The target is a bacterial addiction module antidote protein of the HigA family.

Target sequence: MIEIKVRHSAGEFLKTMILEERGLTQKWLAQEIGCAERKISEICNNKRGMSAKFALDLERVFGISAELWVTMQAKWELKNARDLAA

Starting minibinder: MSEEEEEEEEEKRREFQQEFLDEAIEIIDAWMEIRKEAKKEAKNGDPGASSALSDFRKSFRKFLDSLTKALRELREPEEKEEKKEKKKKKKA

Folding the sequences together gives this model.
Amino acid sequence: MIEIKVRHSAGEFLKTMILEERGLTQKWLAQEIGCAERKISEICNNKRGMSAKFALDLERVFGISAELWVTMQAKWELKNARDLAA
Amino acid sequence: MSEEEEEEEEEKRREFQQEFLDEAIEIIDAWMEIRKEAKKEAKNGDPGASSALSDFRKSFRKFLDSLTKALRELREPEEKEEKKEKKKKKKA
Repeated sequence: MIEIKVRHSAGEFLKTMILEERGLTQKWLAQEIGCAERKISEICNNKRGMSAKFALDLERVFGISAELWVTMQAKWELKNARDLAA
Repeated sequence: MSEEEEEEEEEKRREFQQEFLDEAIEIIDAWMEIRKEAKKEAKNGDPGASSALSDFRKSFRKFLDSLTKALRELREPEEKEEKKEKKKKKKA
């Protein structure tokens, strides 16, 4: 059985470790990606999942691998689903 | 090298990359927990926690830069060679 140790979503990682720590706003990121600011807010607050396309946009903007974003989000979603079923 | 040997080598490379990603994600998650605790202590007025948060920010940024470089190097050898040449040209 694989133990899932991820406690934070990719959206939380984006919100705190990238945007907050670098002094960047969600509005700025929305402009850089070309999407609605509400979409960024929903992803950062776990109200919307993270698509592979969005992960590629983040790789383009921040240089951080799309595979990292997608894998982190998938691990968190699986853990969250398991916790709800418990 | 046969097609079967190429597929096996590619599969091993993908497996290593996935394991590297798994470990990196666990490390990132742990850093997020440490930051969360340090922010709580700083909110309680601990001046040492505020200094630690500043040091943490710098250390995490360096870690993330190193991780990004490592992930690029694991993707494709040809891509690494191309990027290295472009960097040389820009600096010259």

All structures and outcomes here come from computation, and none has been measured by experiment.

What is your verdict on the binder edits p.Asp22Asn and p.Lys88Thr: a help, a hindrance, or neither?

Result: Neither, really, in the prediction, so the starting design remains the running best. In the binder's first helix, Asn22 still rests against target Lys75 but lacks the charge for aspartate's salt bridge, which appears dispensable. Position 88, in the third helix, has no steady target contact either way.

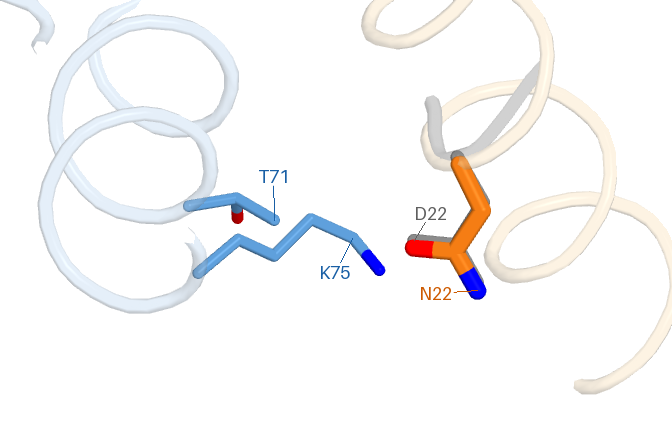
The p.Asp22Asn edit is shown near target Thr71 and Lys75, with the old side chain gray, the new one orange and target residues blue. Here and below, any dashes link polar atoms that lie close in one sampled model; some don't hold up in repeat predictions, and the text doesn't count them.

What do p.Asp22Asn and p.Asp29Gln do to binding?

Result: They strengthen predicted binding, and this variant becomes the running best. Asn22 now hydrogen-bonds to target Lys75 and touches target Ile4. Further along the first helix, Gln29 gives up a salt bridge to target Arg7 but keeps the hydrogen bonds to the backbone of target Arg7 and His8, and lies against that loop's Val6 and His8. Since the previous variant also carried Asn22 without benefit, the longer, neutral glutamine is the likelier source of the gain.

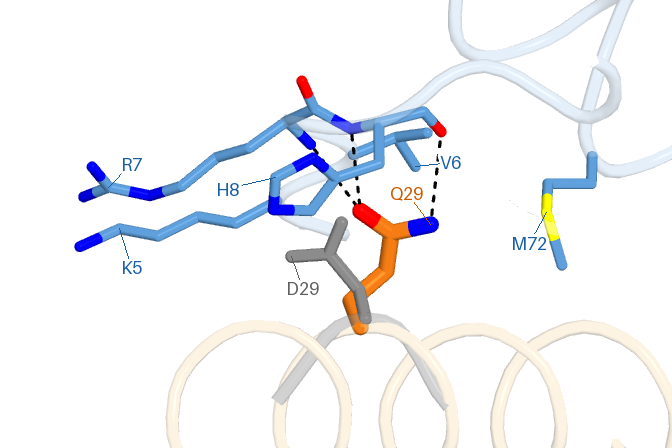
The p.Asp29Gln edit is shown with target Val6, Arg7 and His8.

Do p.Arg61Leu and p.Arg75Asn sacrifice binding strength?

Result: Yes, predicted strength is sacrificed, and both edits are dropped. In the binder's second helix, Leu61 removes a like charge beside target Arg22 but hardly reaches the target. The short, neutral Asn75 loses arginine's salt bridges to target Glu59 and Glu67. That loss, along with reduced packing by the same helix, probably outweighs any relief from repulsion.

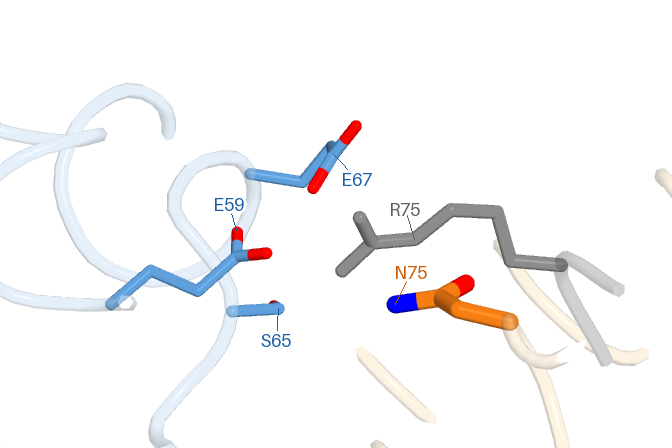
The p.Arg75Asn edit is shown with target Glu59, Ser65 and Glu67.

How would you judge p.Leu21Asp with p.Glu26Asp: help, hindrance, or neither?

Result: A predicted hindrance, so the running best stands. Binder Leu21 lies against target Glu67 and Leu68, whereas Asp21 keeps only the leucine contact. A carboxylate seems poorly suited to a spot between acidic and hydrophobic side chains. Binder position 26 touches target Ile4 before and after, making it the weaker suspect.

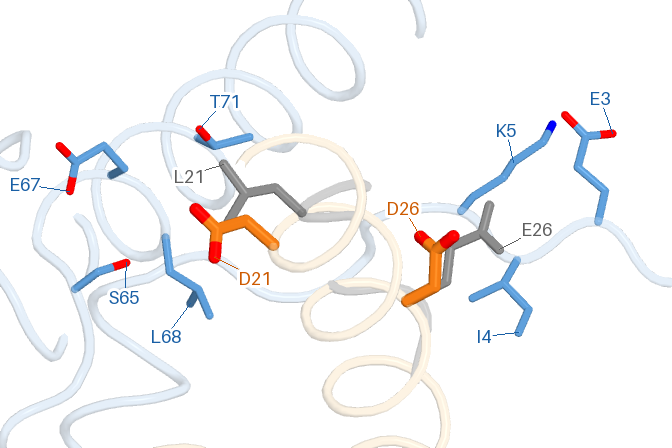
The p.Leu21Asp and p.Glu26Asp edits are shown with target Ile4, Glu67 and Leu68.

What happens to binding with p.Ile28Tyr and p.Leu64Arg?

Result: Predicted binding weakens sharply, and neither edit is kept. Binder Tyr28 meets the same hydrophobic patch as isoleucine, target Phe13, Leu68 and Met72, but may crowd it. Across on the second helix, Arg64 abandons leucine's contact with target Phe13 and brings a positive charge near target Arg22. Either edit could be costly.

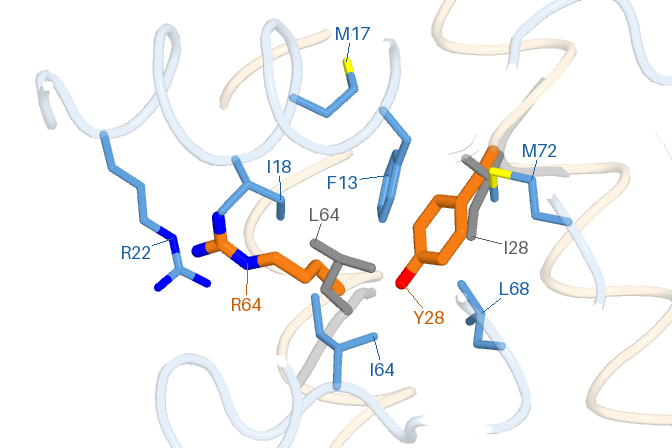
The p.Ile28Tyr and p.Leu64Arg edits are shown with target Phe13, Arg22, Leu68 and Met72.

Is binding strength sacrificed by p.Leu21His and p.Glu33Tyr?

Result: Yes, modelled strength falls, and the variant is set aside. Binder His21 retains leucine's contacts and adds a hydrogen bond to target Ser65. Binder Tyr33, however, trades glutamate's hydrogen bond to target His8 for contact with target Ile2, and binder Gln29 loses its bond to the backbone of target Arg7. A disturbed grip on this loop may explain the decline, despite a new salt bridge from binder Glu26 to target Arg7.

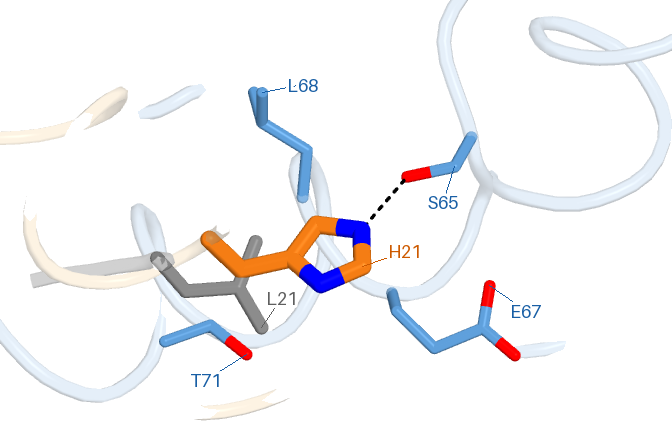
The p.Leu21His edit is shown with target Ser65, Glu67 and Leu68.

Would you call p.Leu67Gln with p.Arg75Met a help, a hindrance, or neither?

Result: A hindrance, by prediction, leaving the running best unchanged. Binder Gln67 loses leucine's contact with target Leu68. Binder Met75 is long enough to touch target Glu67 but cannot form arginine's salt bridges, which suggests that reach is no substitute for charge here. The bridge from binder Lys39 to target Glu20 also disappears.

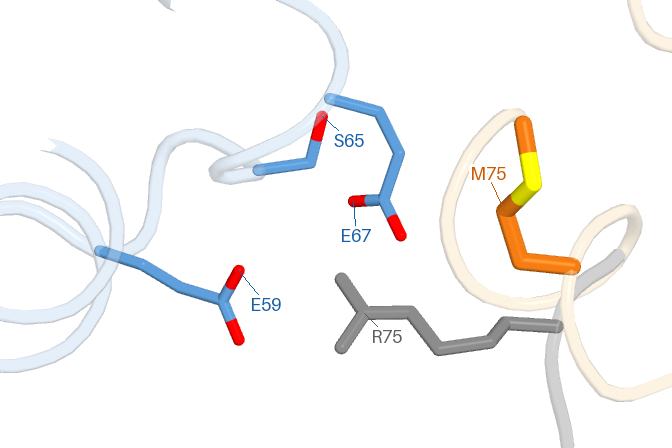
The p.Arg75Met edit is shown with target Glu59 and Glu67.

What do p.Arg35Asn and p.Thr68Trp do to binding?

Result: They greatly weaken computed binding and are discarded. In the first helix, binder Arg35 lies along target Thr16 and Met17 and forms salt bridges to target Glu20 and Glu21. Asn35 keeps only the methionine contact, a plausible cause of the drop. Binder Trp68 touches target Gly63 and Ile64, though its bulk may fit badly against that loop.

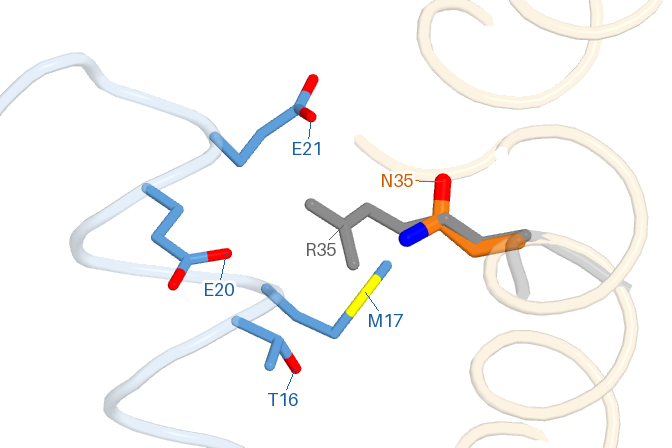
The p.Arg35Asn edit is shown with target Thr16, Met17, Glu20 and Glu21.

Do p.Leu64Met and p.Arg72Ile cost any binding strength?

Result: No, predicted strength is preserved, though without a gain the running best stays. Binder Met64 keeps the contact with target Phe13 and also reaches target Ile64, so a flexible hydrophobic chain seems acceptable here. In the same helix, Arg72 only grazes target Gly63 and Ile72 makes no steady contact, so there is little to lose.

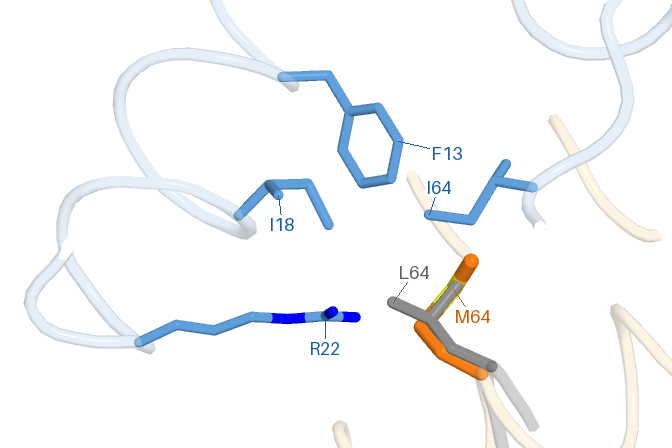
The p.Leu64Met edit is shown with target Phe13 and Ile64.

What is your verdict on p.Asn22Trp and p.Leu71Asn: help, hindrance, or neither?

Result: A hindrance in the model, so neither is carried forward. Binder Trp22 adds contact with target Thr71 but loses the hydrogen bond to target Lys75. In the second helix, Asn71 stays beside target Ser65 while giving up leucine's contact with target Leu68. The larger ring apparently fails to make up for these losses.

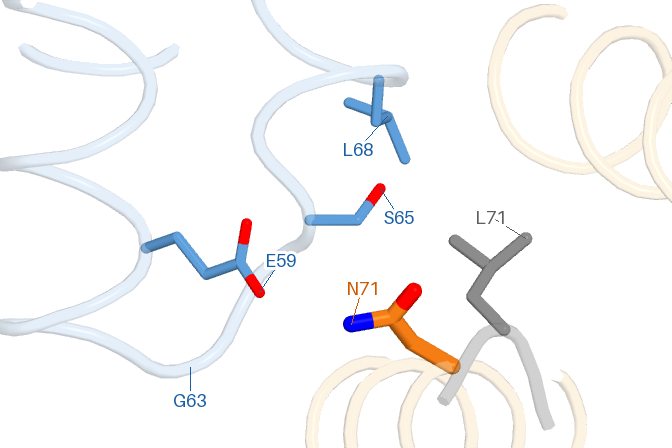
The p.Leu71Asn edit is shown with target Ser65 and Leu68.

How does binding respond to p.Ile25Val and p.Arg72Phe?

Result: Predicted binding strengthens, and this variant becomes the running best. In the first helix, the smaller Val25 keeps isoleucine's contacts with target Thr71, Met72 and Lys75. Binder Phe72 settles against target Glu59 and Ser65, which arginine does not. Its broad ring may cover surface that the earlier isoleucine at 72 misses, but neither edit is tested alone.

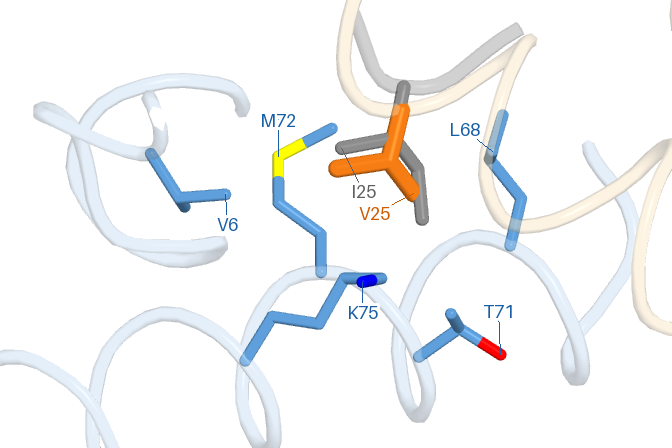
The p.Ile25Val edit is shown with target Thr71, Met72 and Lys75.

Do p.Glu33Asp and p.Glu76Ala sacrifice binding strength?

Result: No, computed strength is preserved, and the running best is retained. Binder Asp33 keeps the hydrogen bond to target His8 and adds a salt bridge to target Arg7, while position 76, in a binder loop, makes no steady contact either way. Binder Phe72 loses its contacts, so either gains and losses cancel or those contacts matter little.

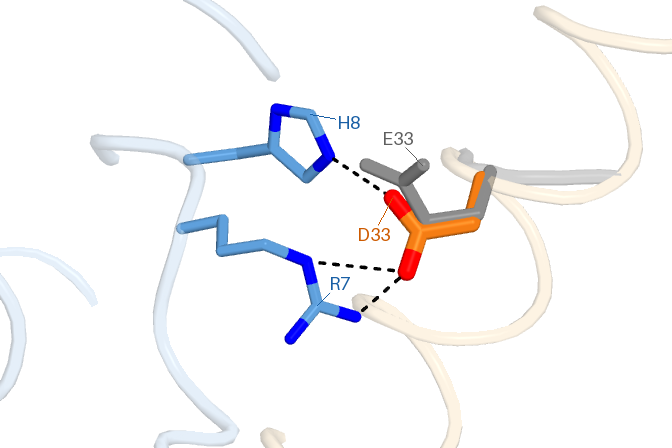
The p.Glu33Asp edit is shown with target Arg7 and His8.

Are p.Lys36Arg and p.Glu81Gln a help, a hindrance, or neither?

Result: Neither, really, as predicted binding holds steady, and the edits are not kept. Lysine and arginine at binder position 36 both just brush target His8, and position 81 in the third helix has no steady target contact. Conservative swaps at or beyond the rim leave the interface much as it is.

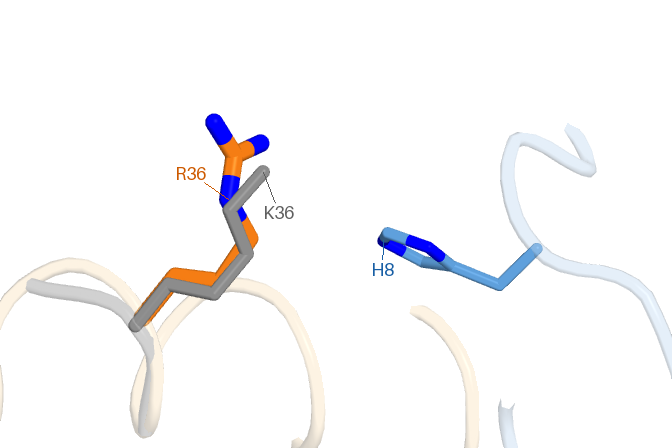
The p.Lys36Arg edit is shown with target His8.

What do p.Leu21Ala and p.Arg35Tyr do to binding?

Result: They weaken modelled binding severely, and the running best stands. The small binder Ala21 touches target Thr71 in place of Glu67. Binder Tyr35 lies against target Met17 and hydrogen-bonds to target Glu21, but the salt bridges to target Glu20 and Glu21 are gone. Together with the earlier Asn35 variant, this suggests that a neutral polar group cannot replace the positive charge.

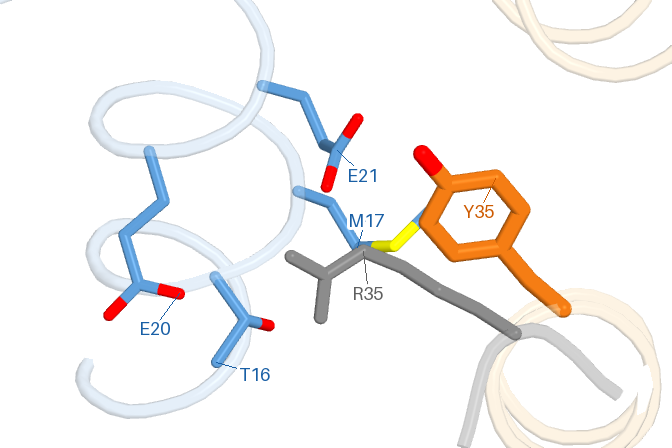
The p.Arg35Tyr edit is shown with target Met17, Glu20 and Glu21.

Is binding strength sacrificed with p.Val25Leu and p.Gln29Asn?

Result: Yes, predicted strength drops, and both edits are left behind. Binder Leu25 keeps valine's contacts and adds target Leu68. Binder Asn29 hydrogen-bonds to the backbone of target Val6 and His8 rather than Arg7 and His8, and loses glutamine's close packing on the loop. The shorter amide may fit less well, though leucine could also crowd its site.

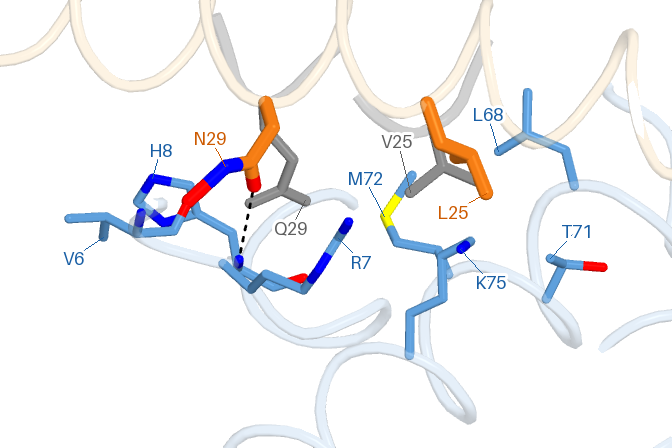
The p.Val25Leu and p.Gln29Asn edits are shown with target Val6, Arg7, His8, Leu68 and Met72.

How would you judge p.Met32Leu with p.Arg75His: help, hindrance, or neither?

Result: A large predicted hindrance, so neither is adopted. The branched binder Leu32 keeps methionine's contacts with target His8, Phe13 and Met17 but misses target Glu12. Binder His75, shorter than arginine and mostly uncharged, forms no salt bridges and only skims target Glu67. Every variant replacing Arg75 fares worse, although the size of this drop may also reflect the loss of methionine.

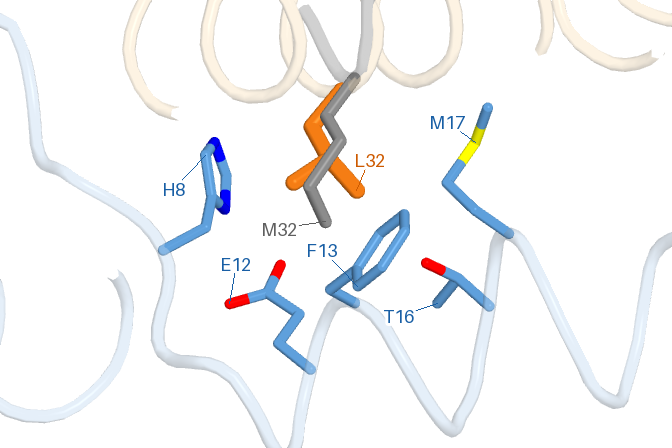
The p.Met32Leu edit is shown with target His8, Glu12, Phe13 and Met17.

The best design overall carries p.Asp22Asn, p.Ile25Val, p.Asp29Gln and p.Arg72Phe. It is predicted to bind better than the start, with a confidently modelled interface.

Final sequence: MSEEEEEEEEEKRREFQQEFLNEAVEIIQAWMEIRKEAKKEAKNGDPGASSALSDFRKSFRKFLDSLTKALFELREPEEKEEKKEKKKKKKA

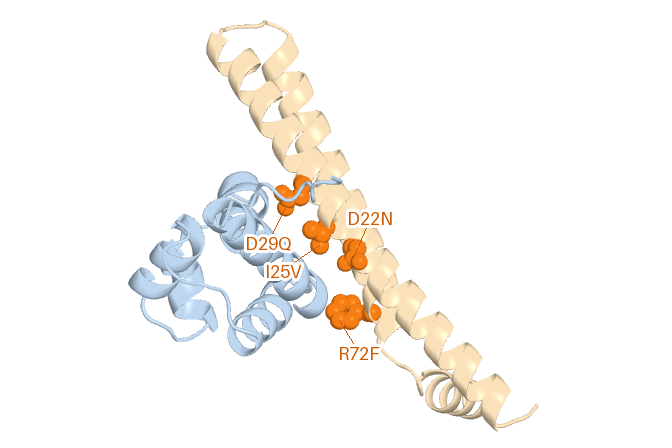
The final complex shows the target in pale blue, the binder in pale orange and the side chains that differ from the start as orange spheres.

Because the edits come in pairs, preferences at single positions are inferences. The predictions favor a hydrophobic center, with binder Ile28, Met32, Phe56, Phe60 and Leu64 covering target Phe13, Met17, Leu68 and Met72. Methionine is tolerated at 64. Around this center, they favor leucine at binder positions 21 and 71, and the pairing of Val25 with Phe72.

They also favor long, positive side chains facing the target's acidic patches: binder Arg35, supported by Lys39 and Arg57, at target Glu20 and Glu21, and binder Arg75 at target Glu59 and Glu67. The target loop from Val6 to His8 appears best served by glutamine at binder position 29, bonding to its backbone, and glutamate or aspartate at 33.

The predictions argue against neutral replacements for binder Arg35 or Arg75, a positive charge at 64, an acid at 21, and bulky rings at 22, 28, 33 or 68. Edits to the third helix, away from the target, show no predicted benefit.